Nanobody replacements at the surface of an EthD domain-containing protein

The nanobody covers a largely hydrophobic surface of its target, an EthD domain-containing protein, where helices lie beside a loop and a strand. Every effect described here comes from computed assessment of a predicted structure, so neither structures nor outcomes are measured.

Target sequence: MTVNATVLYPTEADATFDLDYYLKTHMPLVSKNWSKYGLKSWQVIQYQTAPDGSKPYNIGALLTWESADGLKNALAGEEAATVFGDVPNFSNKSPIFIAGDIVGTS

Starting nanobody: QVQLQESGGGLVQAGGSLRLSCTTSGFTSRFGLLSWFRQAPGEEREFVGRIFLILGATRYADSVKGRFTISRDNAKNTFYLQMNSLKTEDTAVYYCAAKDLLTGDEYWGQGTQVTVSS

Co-folded model of the target and the binder:
Amino acid sequence: MTVNATVLYPTEADATFDLDYYLKTHMPLVSKNWSKYGLKSWQVIQYQTAPDGSKPYNIGALLTWESADGLKNALAGEEAATVFGDVPNFSNKSPIFIAGDIVGTS
Amino acid sequence: QVQLQESGGGLVQAGGSLRLSCTTSGFTSRFGLLSWFRQAPGEEREFVGRIFLILGATRYADSVKGRFTISRDNAKNTFYLQMNSLKTEDTAVYYCAAKDLLTGDEYWGQGTQVTVSS
Repeated sequence: MTVNATVLYPTEADATFDLDYYLKTHMPLVSKNWSKYGLKSWQVIQYQTAPDGSKPYNIGALLTWESADGLKNALAGEEAATVFGDVPNFSNKSPIFIAGDIVGTS
Repeated sequence: QVQLQESGGGLVQAGGSLRLSCTTSGFTSRFGLLSWFRQAPGEEREFVGRIFLILGATRYADSVKGRFTISRDNAKNTFYLQMNSLKTEDTAVYYCAAKDLLTGDEYWGQGTQVTVSS
């Protein structure tokens, strides 16, 4: 059963985020290190302001995995240090990391 | 201040079991990696197992897979190494370690001796 991992970077007055680095360097690094664990694809979202005027997150990444075991193995693997250790190169804020089963598609 | 403290080491006969504890006071990272390593006299320090805190993912060295299990108690800031079916080659000083994957900061305990007698 495929799963999603979602990584969200917050909107804050002092938050900085280098989107060009993220797209050209970080996300290819993620694919390189985690494809062997079943990472199939990723999408990066630059969020808009919500209708209520709020914008809790600026940037998100949606990662599709072949299985929950693949995601768990990636997080427990040696490569996780390389992937998460790269975060200071593009963000001064810690991300939110959530994951779950993909229980429906169109 | 982050401090790691191992306990539970001792002498055990081959085939026996032992549980090590590591208290991780002051370590609050949501992207934490908690690991056990061991070092026998005259040998290099060897990876035993680890747990990634956010999803509880675990990984073990091939030499201990199926015999050792890592678990944690978040309320006590403690993680454990359950060692079953112990062999004389498991004799070593066992170290716990904690790493913040976002900052790269790494902290080590002082070690606890495990001696497996035949």

Numbering is sequential along each chain and follows no antibody scheme. At the start, binder F31 in CDR1 rests against target F84, P95 and F97. CDR2 covers target K72, L75, A76, F84 and F97, while binder L101 and L102 in CDR3 reach target A81, F84, G85, V87 and S94. Each step modifies the parent sequence, meaning the best design so far.

Step 1, R50N/L55Y, is predicted to impair binding. In the parent sequence, binder R50 grazes target A76, G77 and E78, and binder L55 lies against target L75 and F97. The variant cannot be placed reliably, so its contacts offer no explanation.

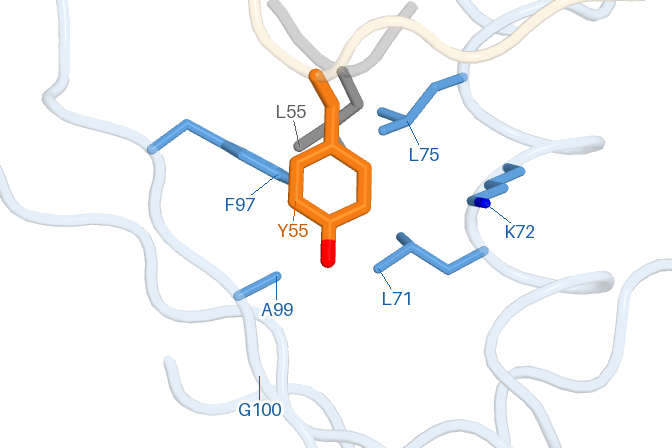
L55Y near target K72, L75 and F97, with the old side chain gray, the new one orange and target residues blue. Only one of the repeated predictions is pictured each time, with dashes for its possible hydrogen bonds; the description keeps to bonds found in a majority of the models.

Step 2, R30M/F31N, gives a predicted loss. Binder R30 originally hydrogen-bonds to the backbone of target P95, beside the hydrophobic patch under binder F31. The new arrangement is uncertain, but a small polar asparagine plausibly covers that patch poorly.

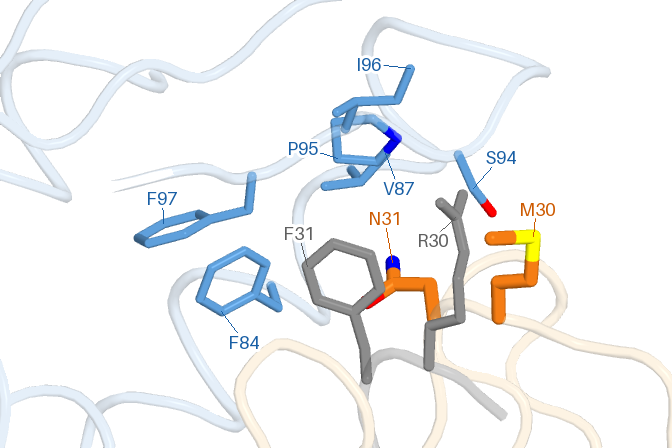
R30M/F31N beside target F84, P95 and F97.

Step 3, F31Y/I54L, is predicted to improve binding. Binder Y31 keeps target F84 and P95, gives up F97 and adds a hydrogen bond to the P95 backbone. Binder L54 reaches target L75, F84 and F97, where isoleucine meets only F97, and binder L101 picks up target A80. Either the new hydrogen bond or the broader packing could account for the gain. This becomes the parent sequence.

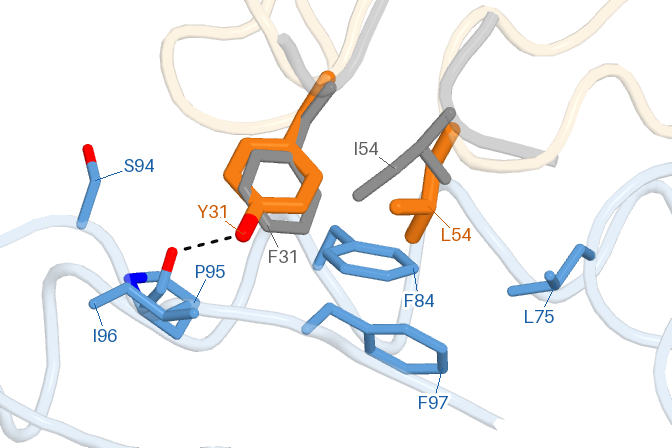
F31Y/I54L with target L75, F84, P95 and F97.

Step 4, Y31M/L54M/L102K, is computed to be strongly unfavorable. All three original side chains touch target F84, and binder L102 also meets target V87 and S94. No dependable pose emerges. Burying a charged lysine there may be costly, though the methionines could also contribute.

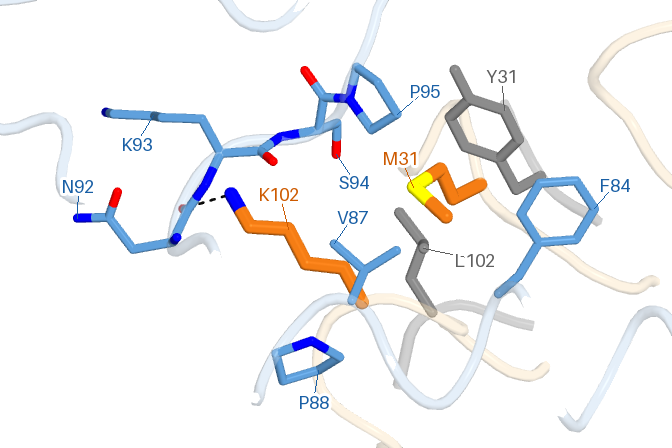
Y31M/L102K near target F84, V87, S94 and P95.

Step 5, R30S/L54I, is predicted to be tolerated, with no gain. By now binder R30 only brushes target S94, P95 and I96, and serine makes no lasting contact. Binder I54 retains only target F97, while binder L55 gains target A99, perhaps compensating. The parent sequence stays.

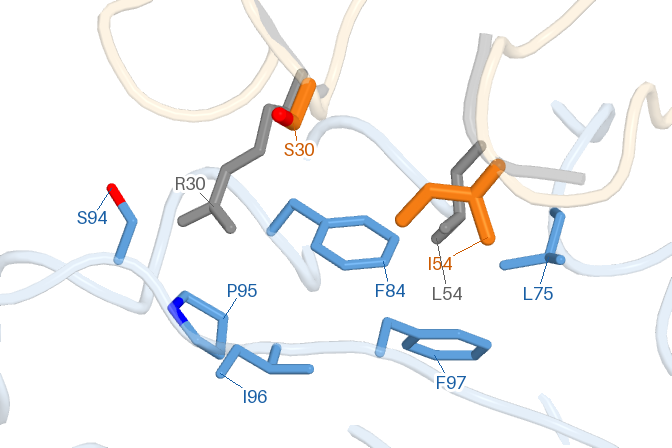
R30S/L54I with target L75, F84, P95 and F97.

Step 6, F52Y/L55Y, brings a large predicted loss. Binder F52 and L55 both lean on target L75, and F52 also meets target F84. The variant's placement is unresolved, but the added hydroxyls and bulk may fit this nonpolar surface badly.

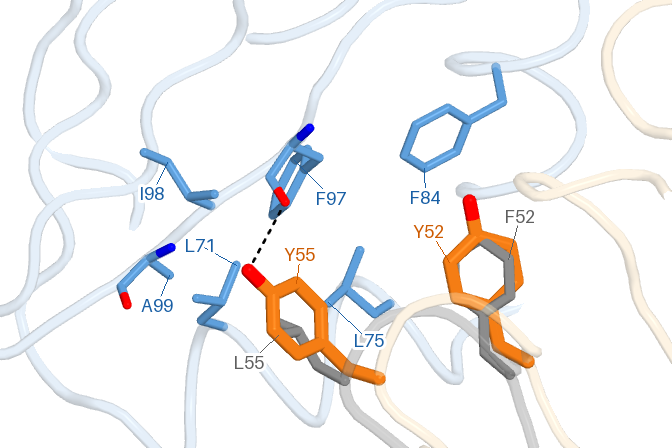
F52Y/L55Y beside target L75, F84 and F97.

Step 7, R30Q/A57K/L102F, is predicted to be severely damaging. The small binder A57 sits against target K72, L75 and A76, so lysine could bring crowding and charge repulsion. Phenylalanine may also fit poorly where binder L102 meets target F84 and V87. Without a trustworthy pose, both ideas remain conjecture.

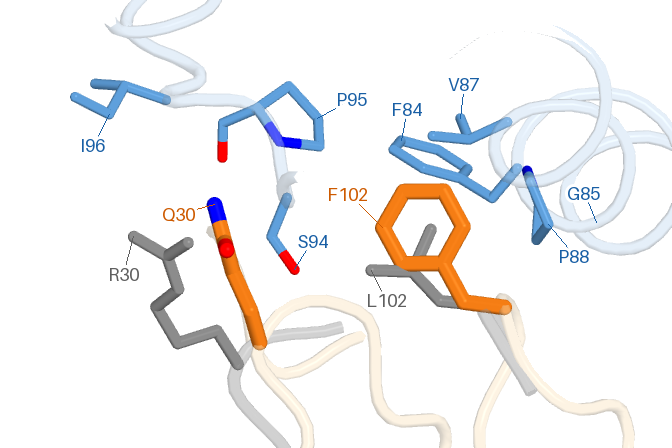
R30Q/L102F, laid onto the earlier design's pose, near target F84, V87 and P95.

Step 8, Y31L/L54I, leaves predicted binding about the same. Binder L31 loses the tyrosine's hydrogen bond but touches target F84, V87, S94 and P95, and binder R30 bonds to the target S94 backbone. These additions may offset the contacts shed by binder residues 54, 57 and 101. Neither replacement is kept.

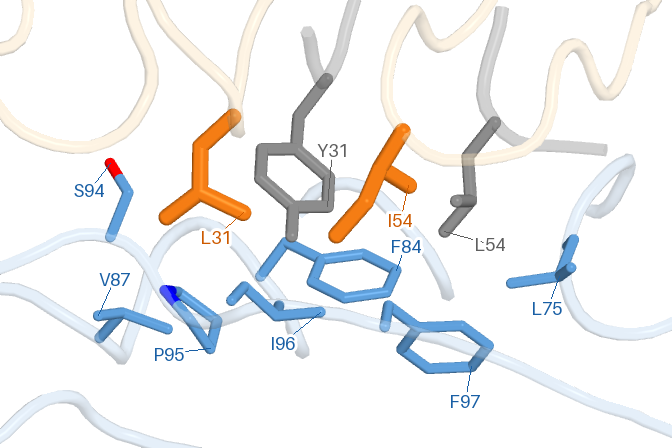
Y31L/L54I with target F84, V87, P95 and F97.

Step 9, R50K/F52M/L54I, is computed to be neutral. Binder M52 covers target L75 and F84 as phenylalanine does, suggesting that a ring is not essential. Binder K50 and Y31 gain hydrogen bonds to the backbone of target A76 and F97, respectively, and here binder I54 keeps all of leucine's partners. The parent sequence is retained.

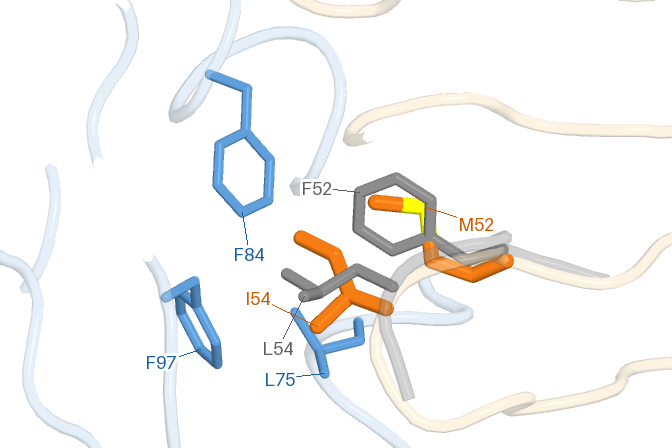
F52M/L54I against target L75, F84 and F97.

Step 10, R30E/L54I, makes little predicted difference and is not carried forward. Binder E30 just skims target P95, and binder I54 again meets only target F97. Tolerance of this charge reversal suggests that position 30 does not need a positive side chain.

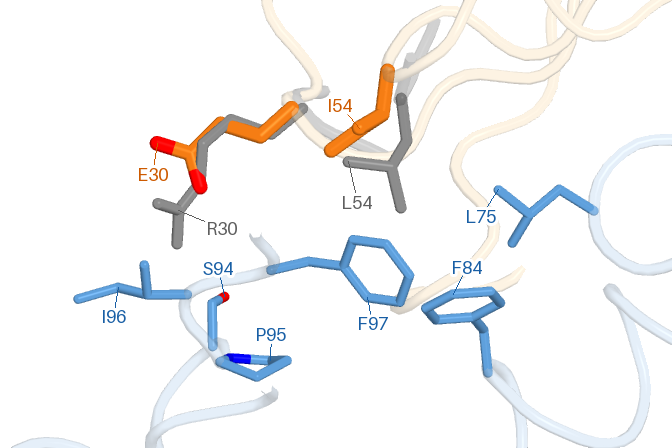
R30E/L54I near target F84, P95 and F97.

Step 11, F52R/L55I/L102W, is predicted to impair binding greatly. It puts a charge where binder F52 covers target L75 and F84, changes the branching at binder 55, and introduces a bulky ring near target V87. Any of these might disturb packing, but the modelled complex is too uncertain to tell.

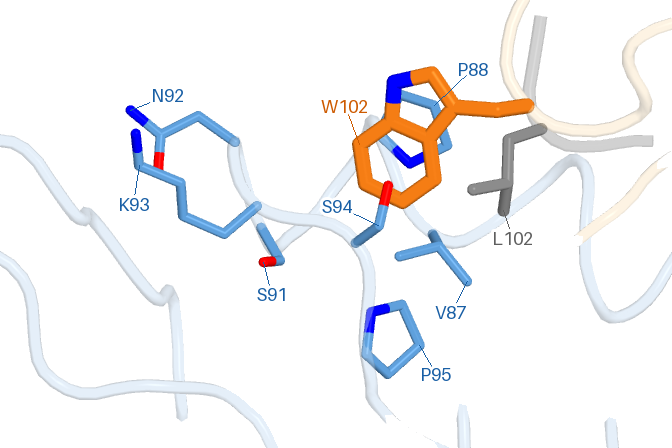
L102W beside target V87, P88 and S94.

Step 12, R30D/G56D/E106D, yields a predicted gain. None of the three aspartates holds a steady contact with the target, and the light touch of binder R30 disappears. Elsewhere, binder R50 gains a hydrogen bond to the target A76 backbone. The benefit may be indirect, through loop shape or overall charge, and no single replacement can be credited. All three enter the parent sequence.

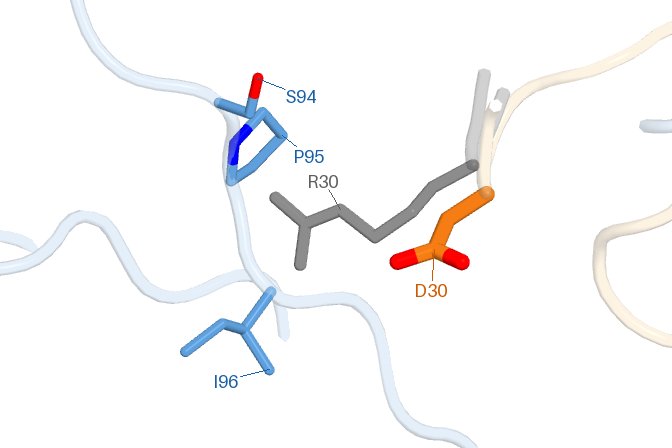
R30D near target S94, P95 and I96.

Step 13, L54V/L102F, is computed to be unfavorable. Binder V54 keeps target L75 and F97, and binder F102 keeps target V87 and S94, but both lose F84. Binder L101 also loses target A80 and its backbone hydrogen bond with target G85. Valine may be too short, and phenylalanine poorly shaped, to enclose F84 as the leucines do.

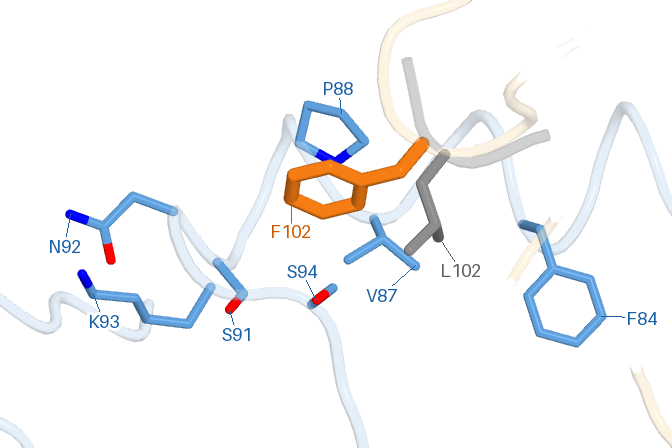
L102F with target F84, V87 and S94.

Step 14, L34Y/L53S, is predicted to be advantageous. Neither binder position, in CDR1 and CDR2 respectively, engages the target consistently before or after. However, binder L55 now extends to target K72, F97 and A99, which suggests that CDR2 settles differently. Both replacements join the parent sequence.

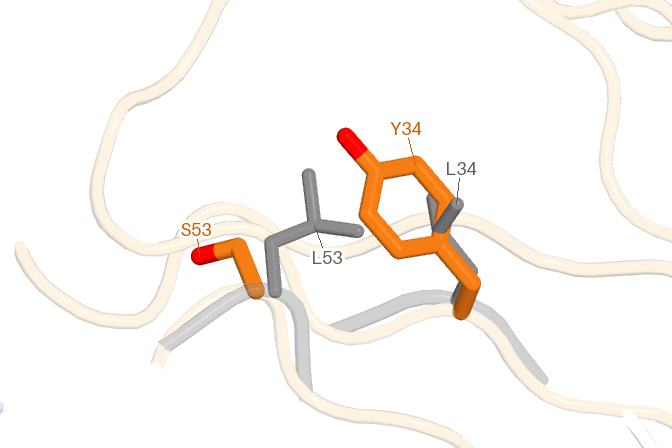
L34Y/L53S, with no target residue close enough to be drawn.

Step 15, R50K/L54F, produces a predicted loss. Binder K50 preserves arginine's hydrogen bond to target A76 and its salt bridge with target E78. Binder F54 leaves target F84 for I98 and A99, while binder L55 loses target L75, F97 and A99. The larger ring may displace its neighbor, although the lysine cannot be excluded as a cause.

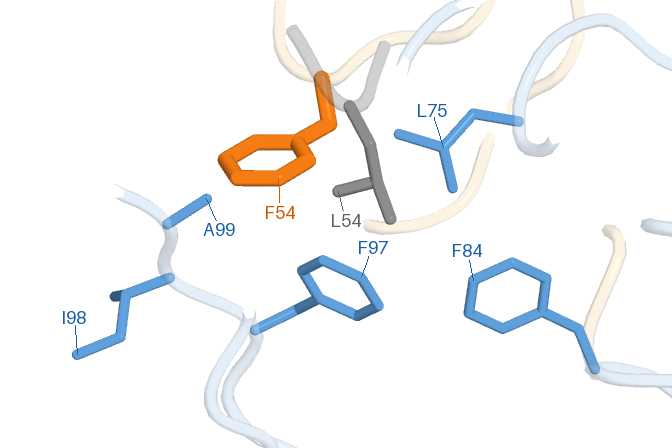
L54F among target L75, F84, F97, I98 and A99.

Step 16, L54T/T58V/L101F, is predicted to be highly damaging. Binder T54 keeps only a faint touch on target F97, and binder F101 retains target F84 but loses A80 and A81. Binder position 58 remains marginal to target A76. Binder Y31 also loses target F84 and its hydrogen bond to P95, so the disruption appears to spread across the interface.

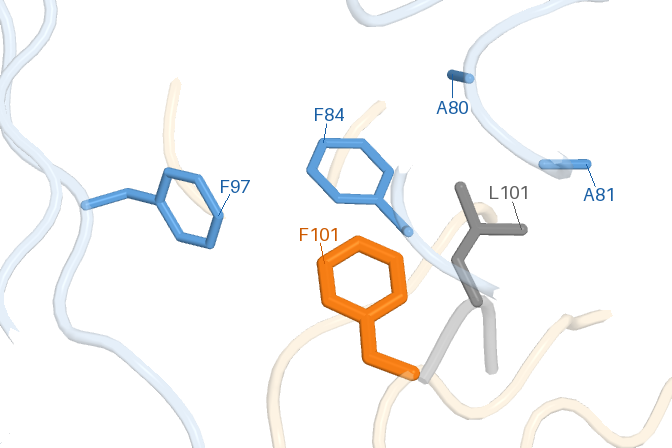
L101F beside target A80, A81, F84 and F97.

The best design is the one from step 14, carrying R30D/F31Y/L34Y/L53S/I54L/G56D/E106D. It is predicted to bind far better than the start, and its interface is modelled with confidence.

Final nanobody: QVQLQESGGGLVQAGGSLRLSCTTSGFTSDYGLYSWFRQAPGEEREFVGRIFSLLDATRYADSVKGRFTISRDNAKNTFYLQMNSLKTEDTAVYYCAAKDLLTGDDYWGQGTQVTVSS

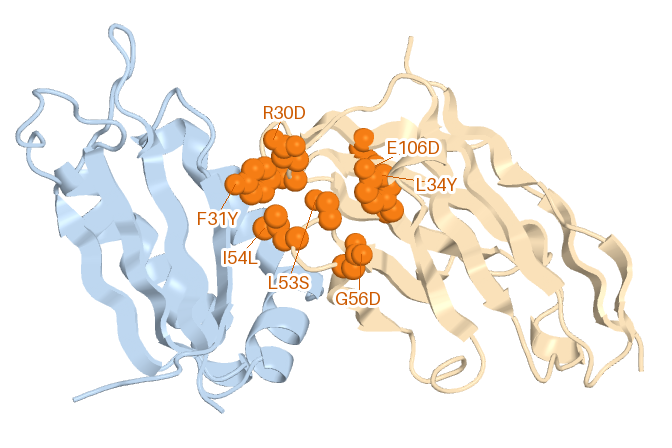
The whole final complex, with the target pale blue, the binder pale orange and side chains that differ from the start as orange spheres.

The predictions favor a binder that closely covers target L75, F84 and F97 with hydrophobic side chains. Binder F52 and the leucines at 54, 55, 101 and 102 carry this packing, with methionine at 52 and isoleucine at 54 tolerated in the combinations tried. Position 31 suits tyrosine, which packs and bonds to the target P95 backbone, though leucine also serves. Arginine or lysine at binder 50 reaches target A76 and E78, a small alanine fits at 57, and position 30 accepts small or acidic residues. Replacements outside the direct contacts can also help. The predictions disfavor combinations that put positive charge at binder 52, 57 or 102, aromatic rings in place of the interface leucines, or shorter side chains at 54, although none of these changes is tested alone.